Editing a minibinder against glycine cleavage system H protein

The target is glycine cleavage system H protein from Chromobacterium violaceum: MSNIPAELKYVDSHEWLRLEADGSVTVGITAHAQELLGDIVFVELPKVGASLAKDEQAGVVESVKAASDVYCPIAGEVLAVNEELEGEPELANSDPYGDGWFFKIKPANAADLNGLMDAAAYAKEIGA

The starting minibinder is: PSEEERLTALYVYYLLTARRLMVTAREEEKAGNYEEARRLDRLYDHTMPLARRARRRIDAIEAQ

Folding the sequences together gives this model.
Amino acid sequence: MSNIPAELKYVDSHEWLRLEADGSVTVGITAHAQELLGDIVFVELPKVGASLAKDEQAGVVESVKAASDVYCPIAGEVLAVNEELEGEPELANSDPYGDGWFFKIKPANAADLNGLMDAAAYAKEIGA
Amino acid sequence: PSEEERLTALYVYYLLTARRLMVTAREEEKAGNYEEARRLDRLYDHTMPLARRARRRIDAIEAQ
């Protein structure tokens, strides 16, 4: 069984989103995504303060065997980026839902999360 | 080594170089060394296209 936390929202490009208690949204890549990529050697994250539109490219992940764009599935303003991940990209492999987080946004509208897949829908999407 | 193996090594080399430049530029900026941070950013901007070119050549080999 794939590791797909029940409380998160997901998209078919394999980003996860967590609504935090303070109303911010944390974004990263799923366990499935890092399995497909293999050993991650480089990430490029958005700039703090950037305004991102729905599905705008927010960053890039490069592994030994593949490169992939990382998207921001809902509109928002970048509040923070994971600087530890920039210096230690393998955190996205070892702890994709924890220390391997990518960036955090202030969503333009928190209700936009309601249009995204829950864990059960994502599990069906990846054939889990 | 095969052409693909050589290109993969070059690709990883450019990525690790770019990562070091990015991290160091951030450290210099936090320290107030803005001219050095900008110099490192320019080197980063030069390095990433090399990594992407190597990636494209690897992808072309794999598509054959």
């Amino acid at each position: 069984m794939s590791n797909i936390p029940a409380e998160l929202k997901y998209v078919d490009s394999h980003e996860w989103l967590r609504l935090e208690a303070d109303g911010s949204v944390t974004v990263g890549i799923t366990a499935h995504a890092q399995e497909l990529l293999g050993d991650i050697v480089f990430v490029e994250l958005p700039k703090v303060g950037a305004s991102l539109a729905k599905d705008e490219q927010a960053g890039v992940v490069e592994s030994v065997k593949a490169a992939s764009d990382v998207y921001c599935p809902i509109a928002g303003e970048v509040l923070a980026v994971n600087e530890e991940l920039e210096g230690e990209p393998e955190l996205a492999n070892s702890d994709p839902y924890g220390d391997g987080w990518f960036f955090k946004i202030k969503p333009a509208n928190a209700a936009d999360l309601n249009g995204l897949m829950d864990a059960a829908a994502y599990a069906k999407e990846i054939g889990a | 080594p095969s052409e693909e193996e050589r290109l993969t090594a070059l690709y990883v080399y450019y990525l690790l170089t770019a990562r070091r430049l990015m991290v160091t530029a951030r450290e210099e900026e936090k320290a107030g060394n803005y001219e050095e941070a900008r110099r490192l950013d320019r080197l980063y901007d030069h390095t990433m296209p090399l990594a992407r070119r190597a990636r494209r050549r690897i992808d072309a080999i794999e598509a054959q």

All structures and binding effects described here are predicted by computer, not measured at the bench.

Does A18P+R19Q improve recognition of the target? In the parent sequence, meaning the best design so far, A18 on the first helix grazes the target's F42, while R19 hydrogen-bonds to the backbone of target V41 and rests against P89. Predicted recognition is far worse, and no binding position can be modelled reliably. Proline may disrupt the helix and glutamine may lack arginine's reach, but the two effects cannot be separated.

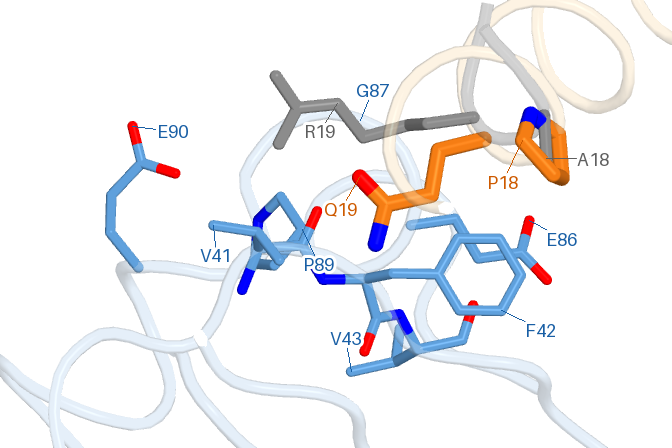
A18P+R19Q overlaid on the parent's pose near target V41, F42 and P89, with old side chains gray, new ones orange and target residues blue. Only one of the repeated predictions is pictured each time, with dashes for its possible hydrogen bonds; some don't hold up in repeat predictions, and the text doesn't count them.

Is Y11W+A18D worth pursuing for binding? The binder's Y11, also on the first helix, lies against target E62 and hydrogen-bonds to it, and A18 sits beside F42. The variant is predicted to bind much worse, again with no trustworthy placement. Tryptophan lacks tyrosine's hydroxyl, and aspartate brings negative charge to an acidic surface, so either could be responsible.

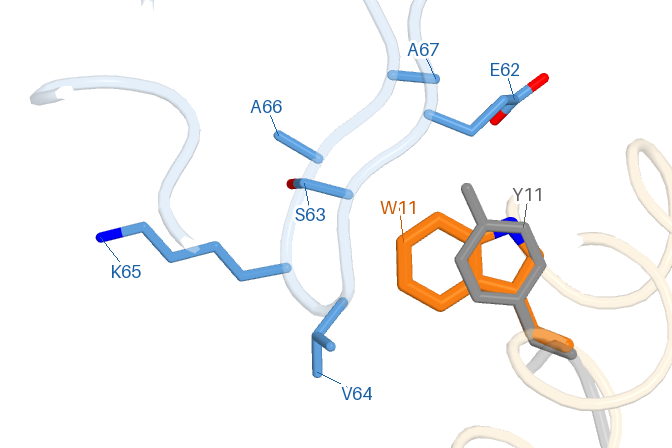
Y11W overlaid on the parent's pose beside target residues E62 to A67.

Would R26E strengthen the binder's grip? R26, late in the first helix, leans on target E83 and forms salt bridges with E83 and E86. The modelled grip weakens sharply. The binder docks differently, and its new glutamate finds no lasting partner. Reversing the charge probably replaces attraction with repulsion.

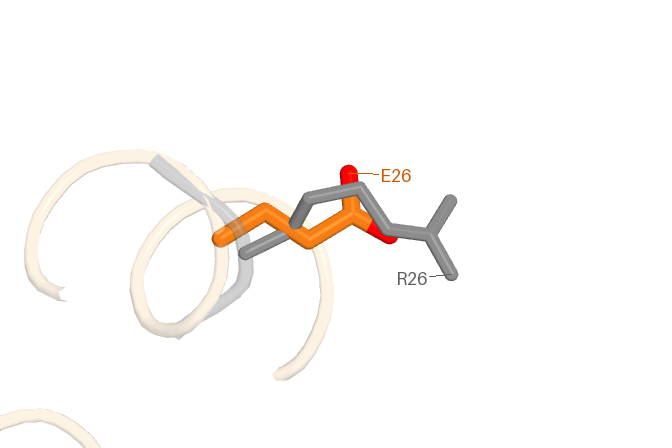
R26E, with parent and variant overlaid and no target residue in view.

What does L50I mean for binding? L50, on the binder's second helix, has no regular contact with the target. Predicted binding is essentially unaltered. Isoleucine also stays clear of the target, so this swap between similar hydrophobic residues likely has little to act on. The parent sequence keeps its leucine.

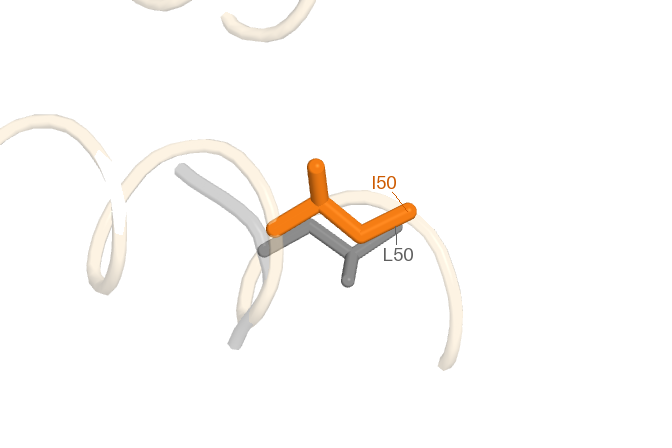
L50I, with no target residue near enough to draw.

Is K30P bad news for binding? K30, toward the end of the binder's first helix, makes a salt bridge with target E83. Yes, predicted binding suffers badly. Proline loses that bridge and, lacking a backbone NH, may also distort the helix that holds R26.

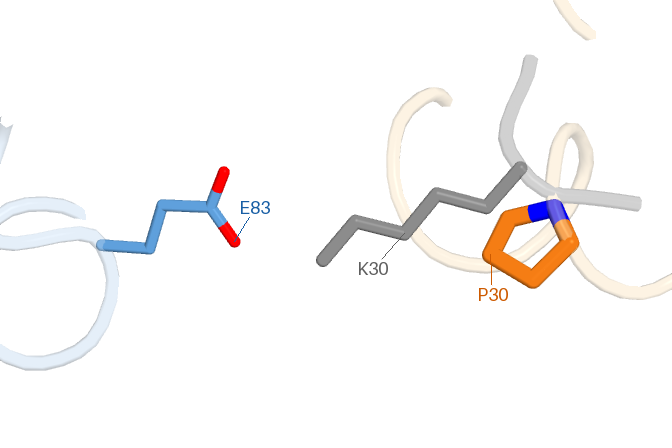
K30P beside target E83.

Is T8I+M22Y expected to raise or lower affinity? On the first helix, T8 just brushes target V64 and M22 lies against target E86. The pair is expected to lower it greatly. I8 still only brushes V64. Y22 keeps the contact with E86 and adds a hydrogen bond, and R19 gains a salt bridge to target E90, but R26 loses its hold on both E83 and E86. The ring may crowd out that arginine, though neither edit is tested alone. New contacts can evidently come at the expense of existing ones.

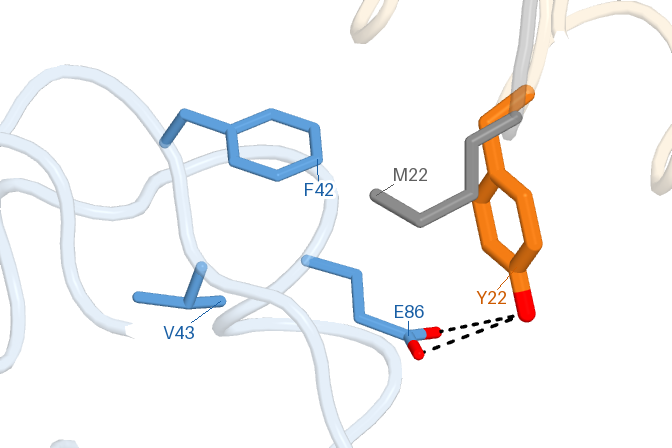
M22Y among target F42, V43 and E86.

Does V23K help the binder recognize its target? V23, on the first helix, makes glancing contact with target E86 and G87. No, predicted recognition falls steeply. Lysine might seem a natural partner for E86, yet it forms no persistent contact. Losing so light a touch does not explain the size of the drop.

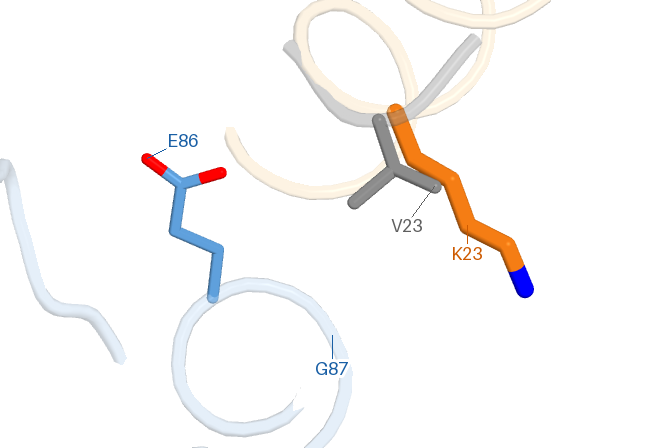
V23K near target E86 and G87.

Is R19V+V23T a variant to pursue? The binder's R19 reaches the target's V41 backbone and P89, with V23 one turn along, near E86 and G87. No, it is predicted to bind far worse. The binder adopts another placement, in which neither new residue engages the target. Valine's side chain cannot supply arginine's hydrogen bond, a plausible cause, although V23T may contribute.

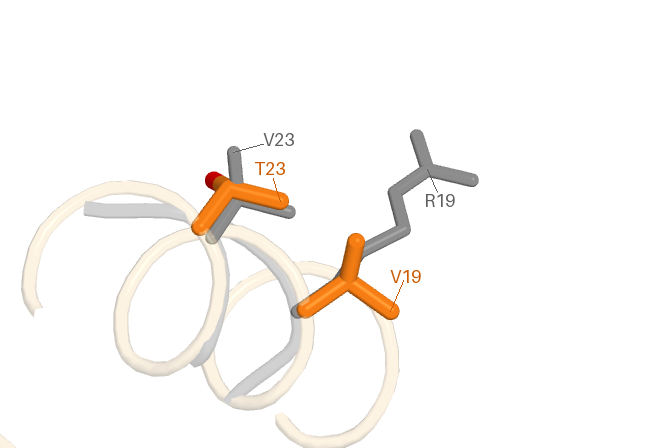
R19V+V23T, with parent and variant overlaid and no target residue in view.

Would Y11W+R19N tighten the grip? Both original binder residues make hydrogen bonds, Y11 to target E62 and R19 to the backbone of target V41. No, the computed grip is much weaker. The binder settles differently, with both new side chains disengaged. Asparagine is probably too short to stand in for arginine, and tryptophan presents its donor in a different place from tyrosine. Their shares of the loss are unknown.

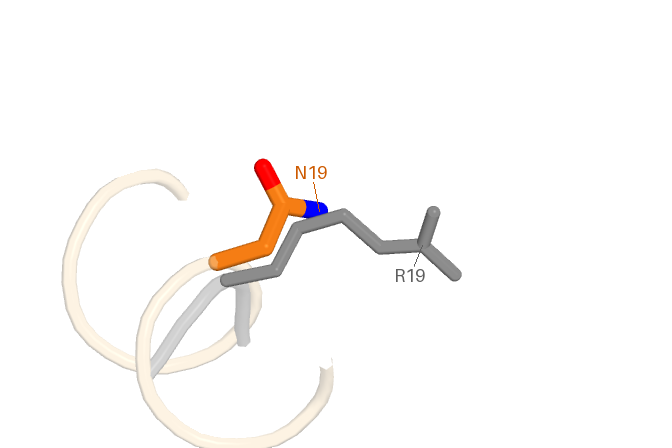
R19N, with parent and variant overlaid and no target residue in view.

What is the binding consequence of R55I? R55, on the second helix, hydrogen-bonds to the backbone of K65 in a target loop. Predicted binding is greatly reduced. Isoleucine makes no sustained contact, and the binder takes up a different position. A long hydrogen-bond donor seems to be needed to tether this end of the interface.

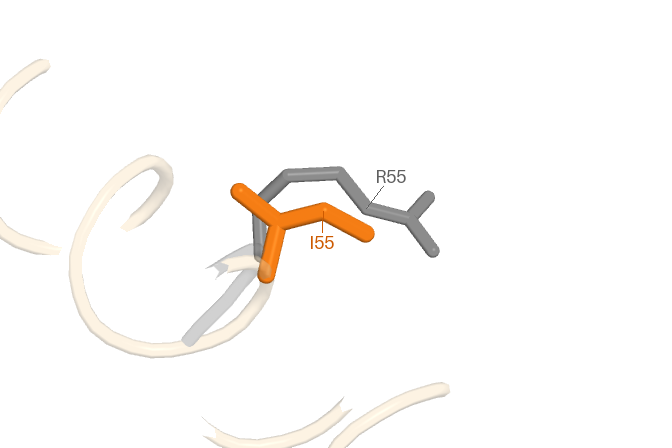
R55I, with parent and variant overlaid and no target residue in view.

Does L15I+R26F spell trouble for binding? The binder's L15 nestles against V41, F42 and E62 on the target's strands, while R26 pairs with E83 and E86. Yes, predicted binding drops heavily. The docking changes and both positions lose touch with the target. Phenylalanine cannot form salt bridges, which may be explanation enough, so the effect of isoleucine's different branching remains open.

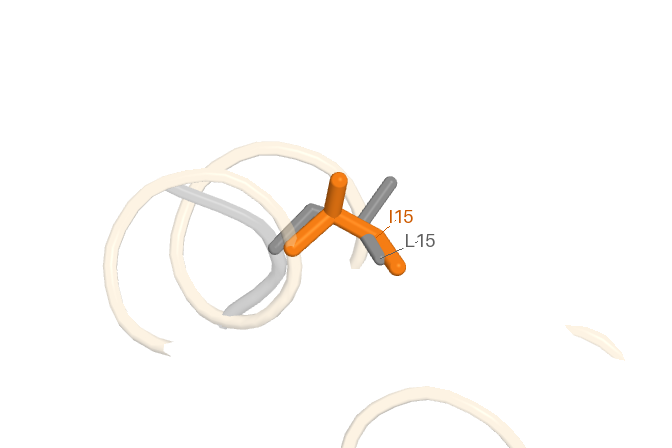
L15I, with parent and variant overlaid and no target residue in view.

Should Y11Q+K30R enhance or reduce affinity? The binder's Y11 gives target E62 both a ring to rest against and a hydrogen bond, and K30 pairs with target E83. Affinity is expected to be strongly reduced. R30 preserves the salt bridge, whereas Q11 merely skims E62 and S63. That points to the missing tyrosine as the likelier cause, without isolating it.

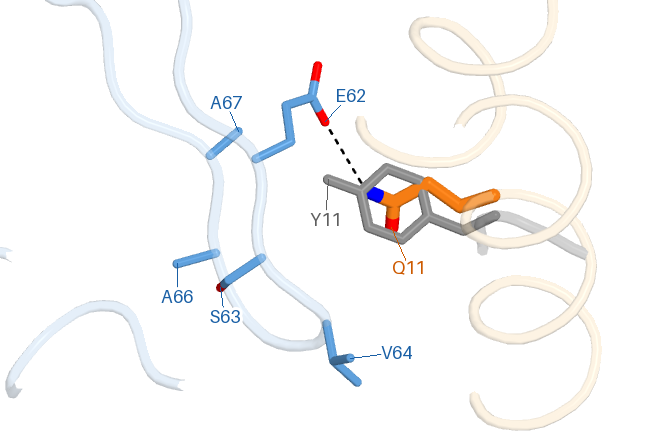
Y11Q near target E62, S63 and V64.

Does A18L confer better recognition? The binder's small A18 only just reaches target F42. No, modelled recognition is much poorer. Leucine makes fuller contact with the ring, but the binder shifts. There may be too little room here for a larger side chain, which would also fit the earlier results with proline and aspartate.

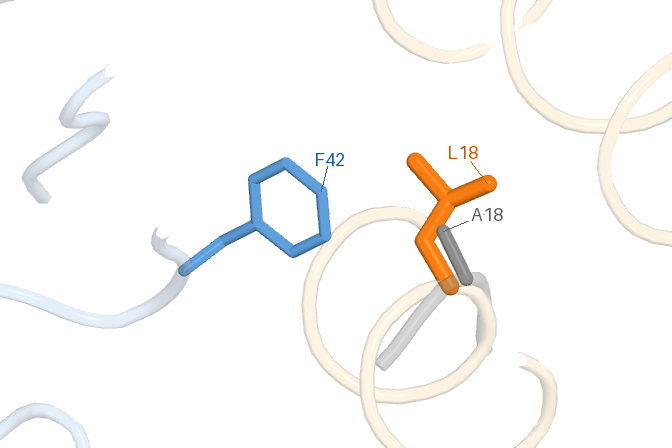
A18L beside target F42.

Is R26L worth taking further? The parent's arginine bridges the target's E83 and E86. No, this variant is predicted to bind far worse. Leucine holds neither glutamate, and the binder docks another way. Since leucine is uncharged and comfortable in helices, the loss with R26E was probably more than repulsion: the arginine itself appears to matter.

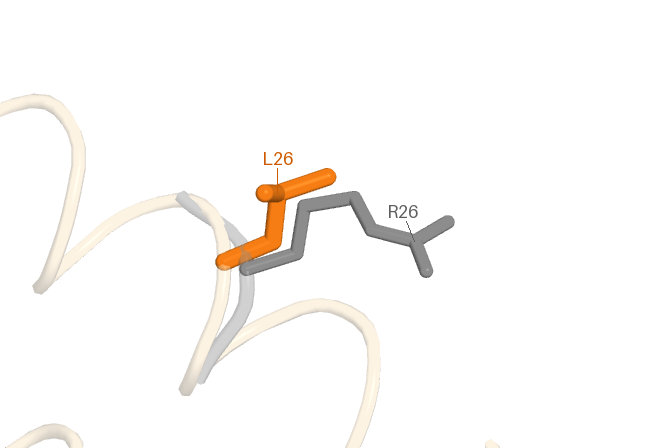
R26L, with parent and variant overlaid and no target residue in view.

Would R55Y give a firmer hold? The binder's R55 donates a hydrogen bond to the target backbone at K65. No, the predicted hold loosens greatly. Tyrosine makes no stable contact, and the binder slips from its position. Its hydroxyl can donate a hydrogen bond, but a rigid ring apparently replaces the flexible, charged arginine no better than isoleucine does.

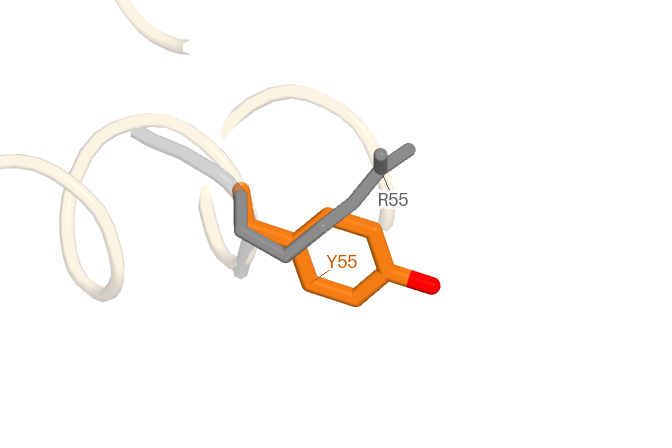
R55Y, with parent and variant overlaid and no target residue in view.

What does M48K do to binding? M48, on the binder's second helix, lies against target F42. Predicted binding is enhanced. Lysine retains that contact and adds salt bridges to target E44 and E62, while R19 now also meets F42. The likely reason is that lysine's carbon chain does methionine's job against the ring while its charged tip reaches the flanking glutamates. M48K joins the parent sequence.

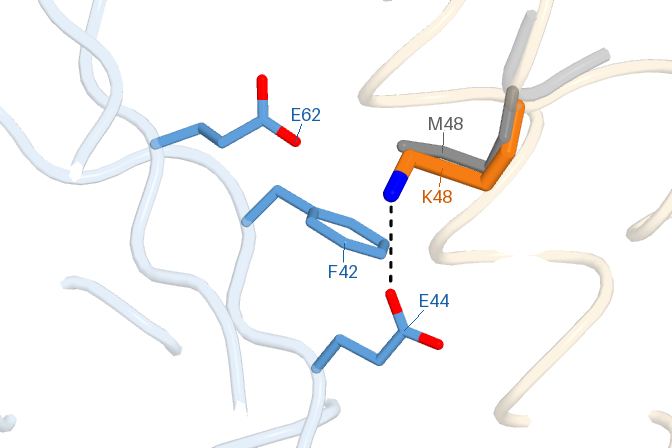
M48K among target F42, E44 and E62.

Is E4R+K48R bad news for binding? E4, near the binder's N-terminus, has no regular target contact, while K48 touches target F42 and bridges E44 and E62. No, predicted binding rises. R48 keeps all three partners, and R4 stays out of contact. Elsewhere, A18 sits more snugly against F42 and R55 meets target A66, while R19 lets go of F42. Arginine's broad tip may suit the two glutamates better, or E4R may add long-range attraction to the acidic target. Neither edit can claim the credit alone, and both enter the parent sequence.

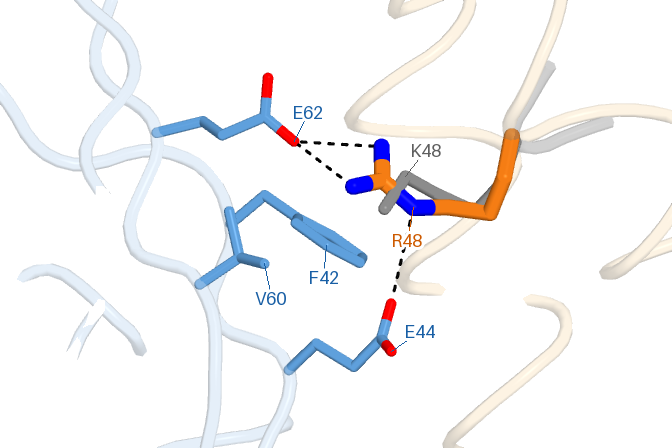
K48R among target F42, E44, V60 and E62.

Is R26Y expected to enhance or reduce affinity? In the updated parent sequence, R26 still pairs with target E83 and E86. A large reduction is expected, and the variant cannot be placed on the target with confidence. As with glutamate, phenylalanine and leucine, the missing positive charge is the likely problem.

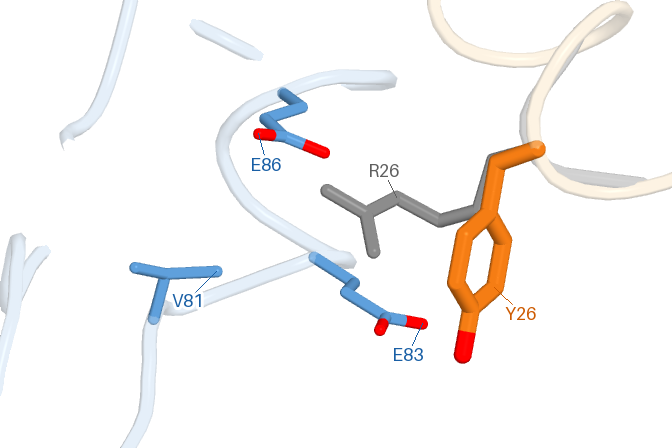
R26Y overlaid on the parent's pose near target V81, E83 and E86.

The best design overall carries E4R+M48R. It has a confidently modelled interface and is predicted to bind far better than the starting minibinder.

Its sequence is: PSERERLTALYVYYLLTARRLMVTAREEEKAGNYEEARRLDRLYDHTRPLARRARRRIDAIEAQ

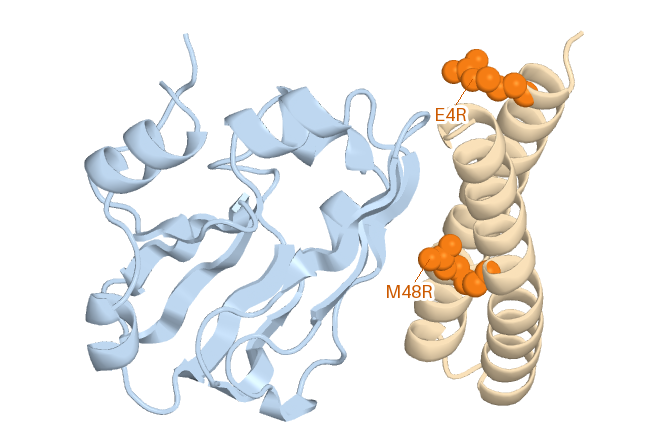
The final complex, with the target pale blue, the binder pale orange and side chains that differ from the start as orange spheres.

For this target, the predictions favor hydrophobic contact around V41 and F42, surrounded by long, positively charged side chains. The binder's L15, L16 and small A18 cover that center. Y44 and R48 also lie against F42, with Y44 hydrogen-bonding to target E44 and R48 bridging E44 and E62. Lysine also suits position 48, and Y11 supplies another hydrogen bond to E62.

At one end, the models favor R26 and K30 facing target E83 and E86, with M22 resting against E86. Arginine is also preferred for reaching the target's backbone, with R19 at V41 and R55 at the V64 and K65 loop, though position 19 was only changed alongside other edits.

The predictions argue against neutral or acidic residues at 26, hydrophobic or aromatic replacements at 55, extra bulk at 18, and proline in the first helix. Lysine at 23 also fares poorly, so positive charge is not welcome everywhere. It is favored where the side chain can reach a target glutamate while keeping the contacts already in place.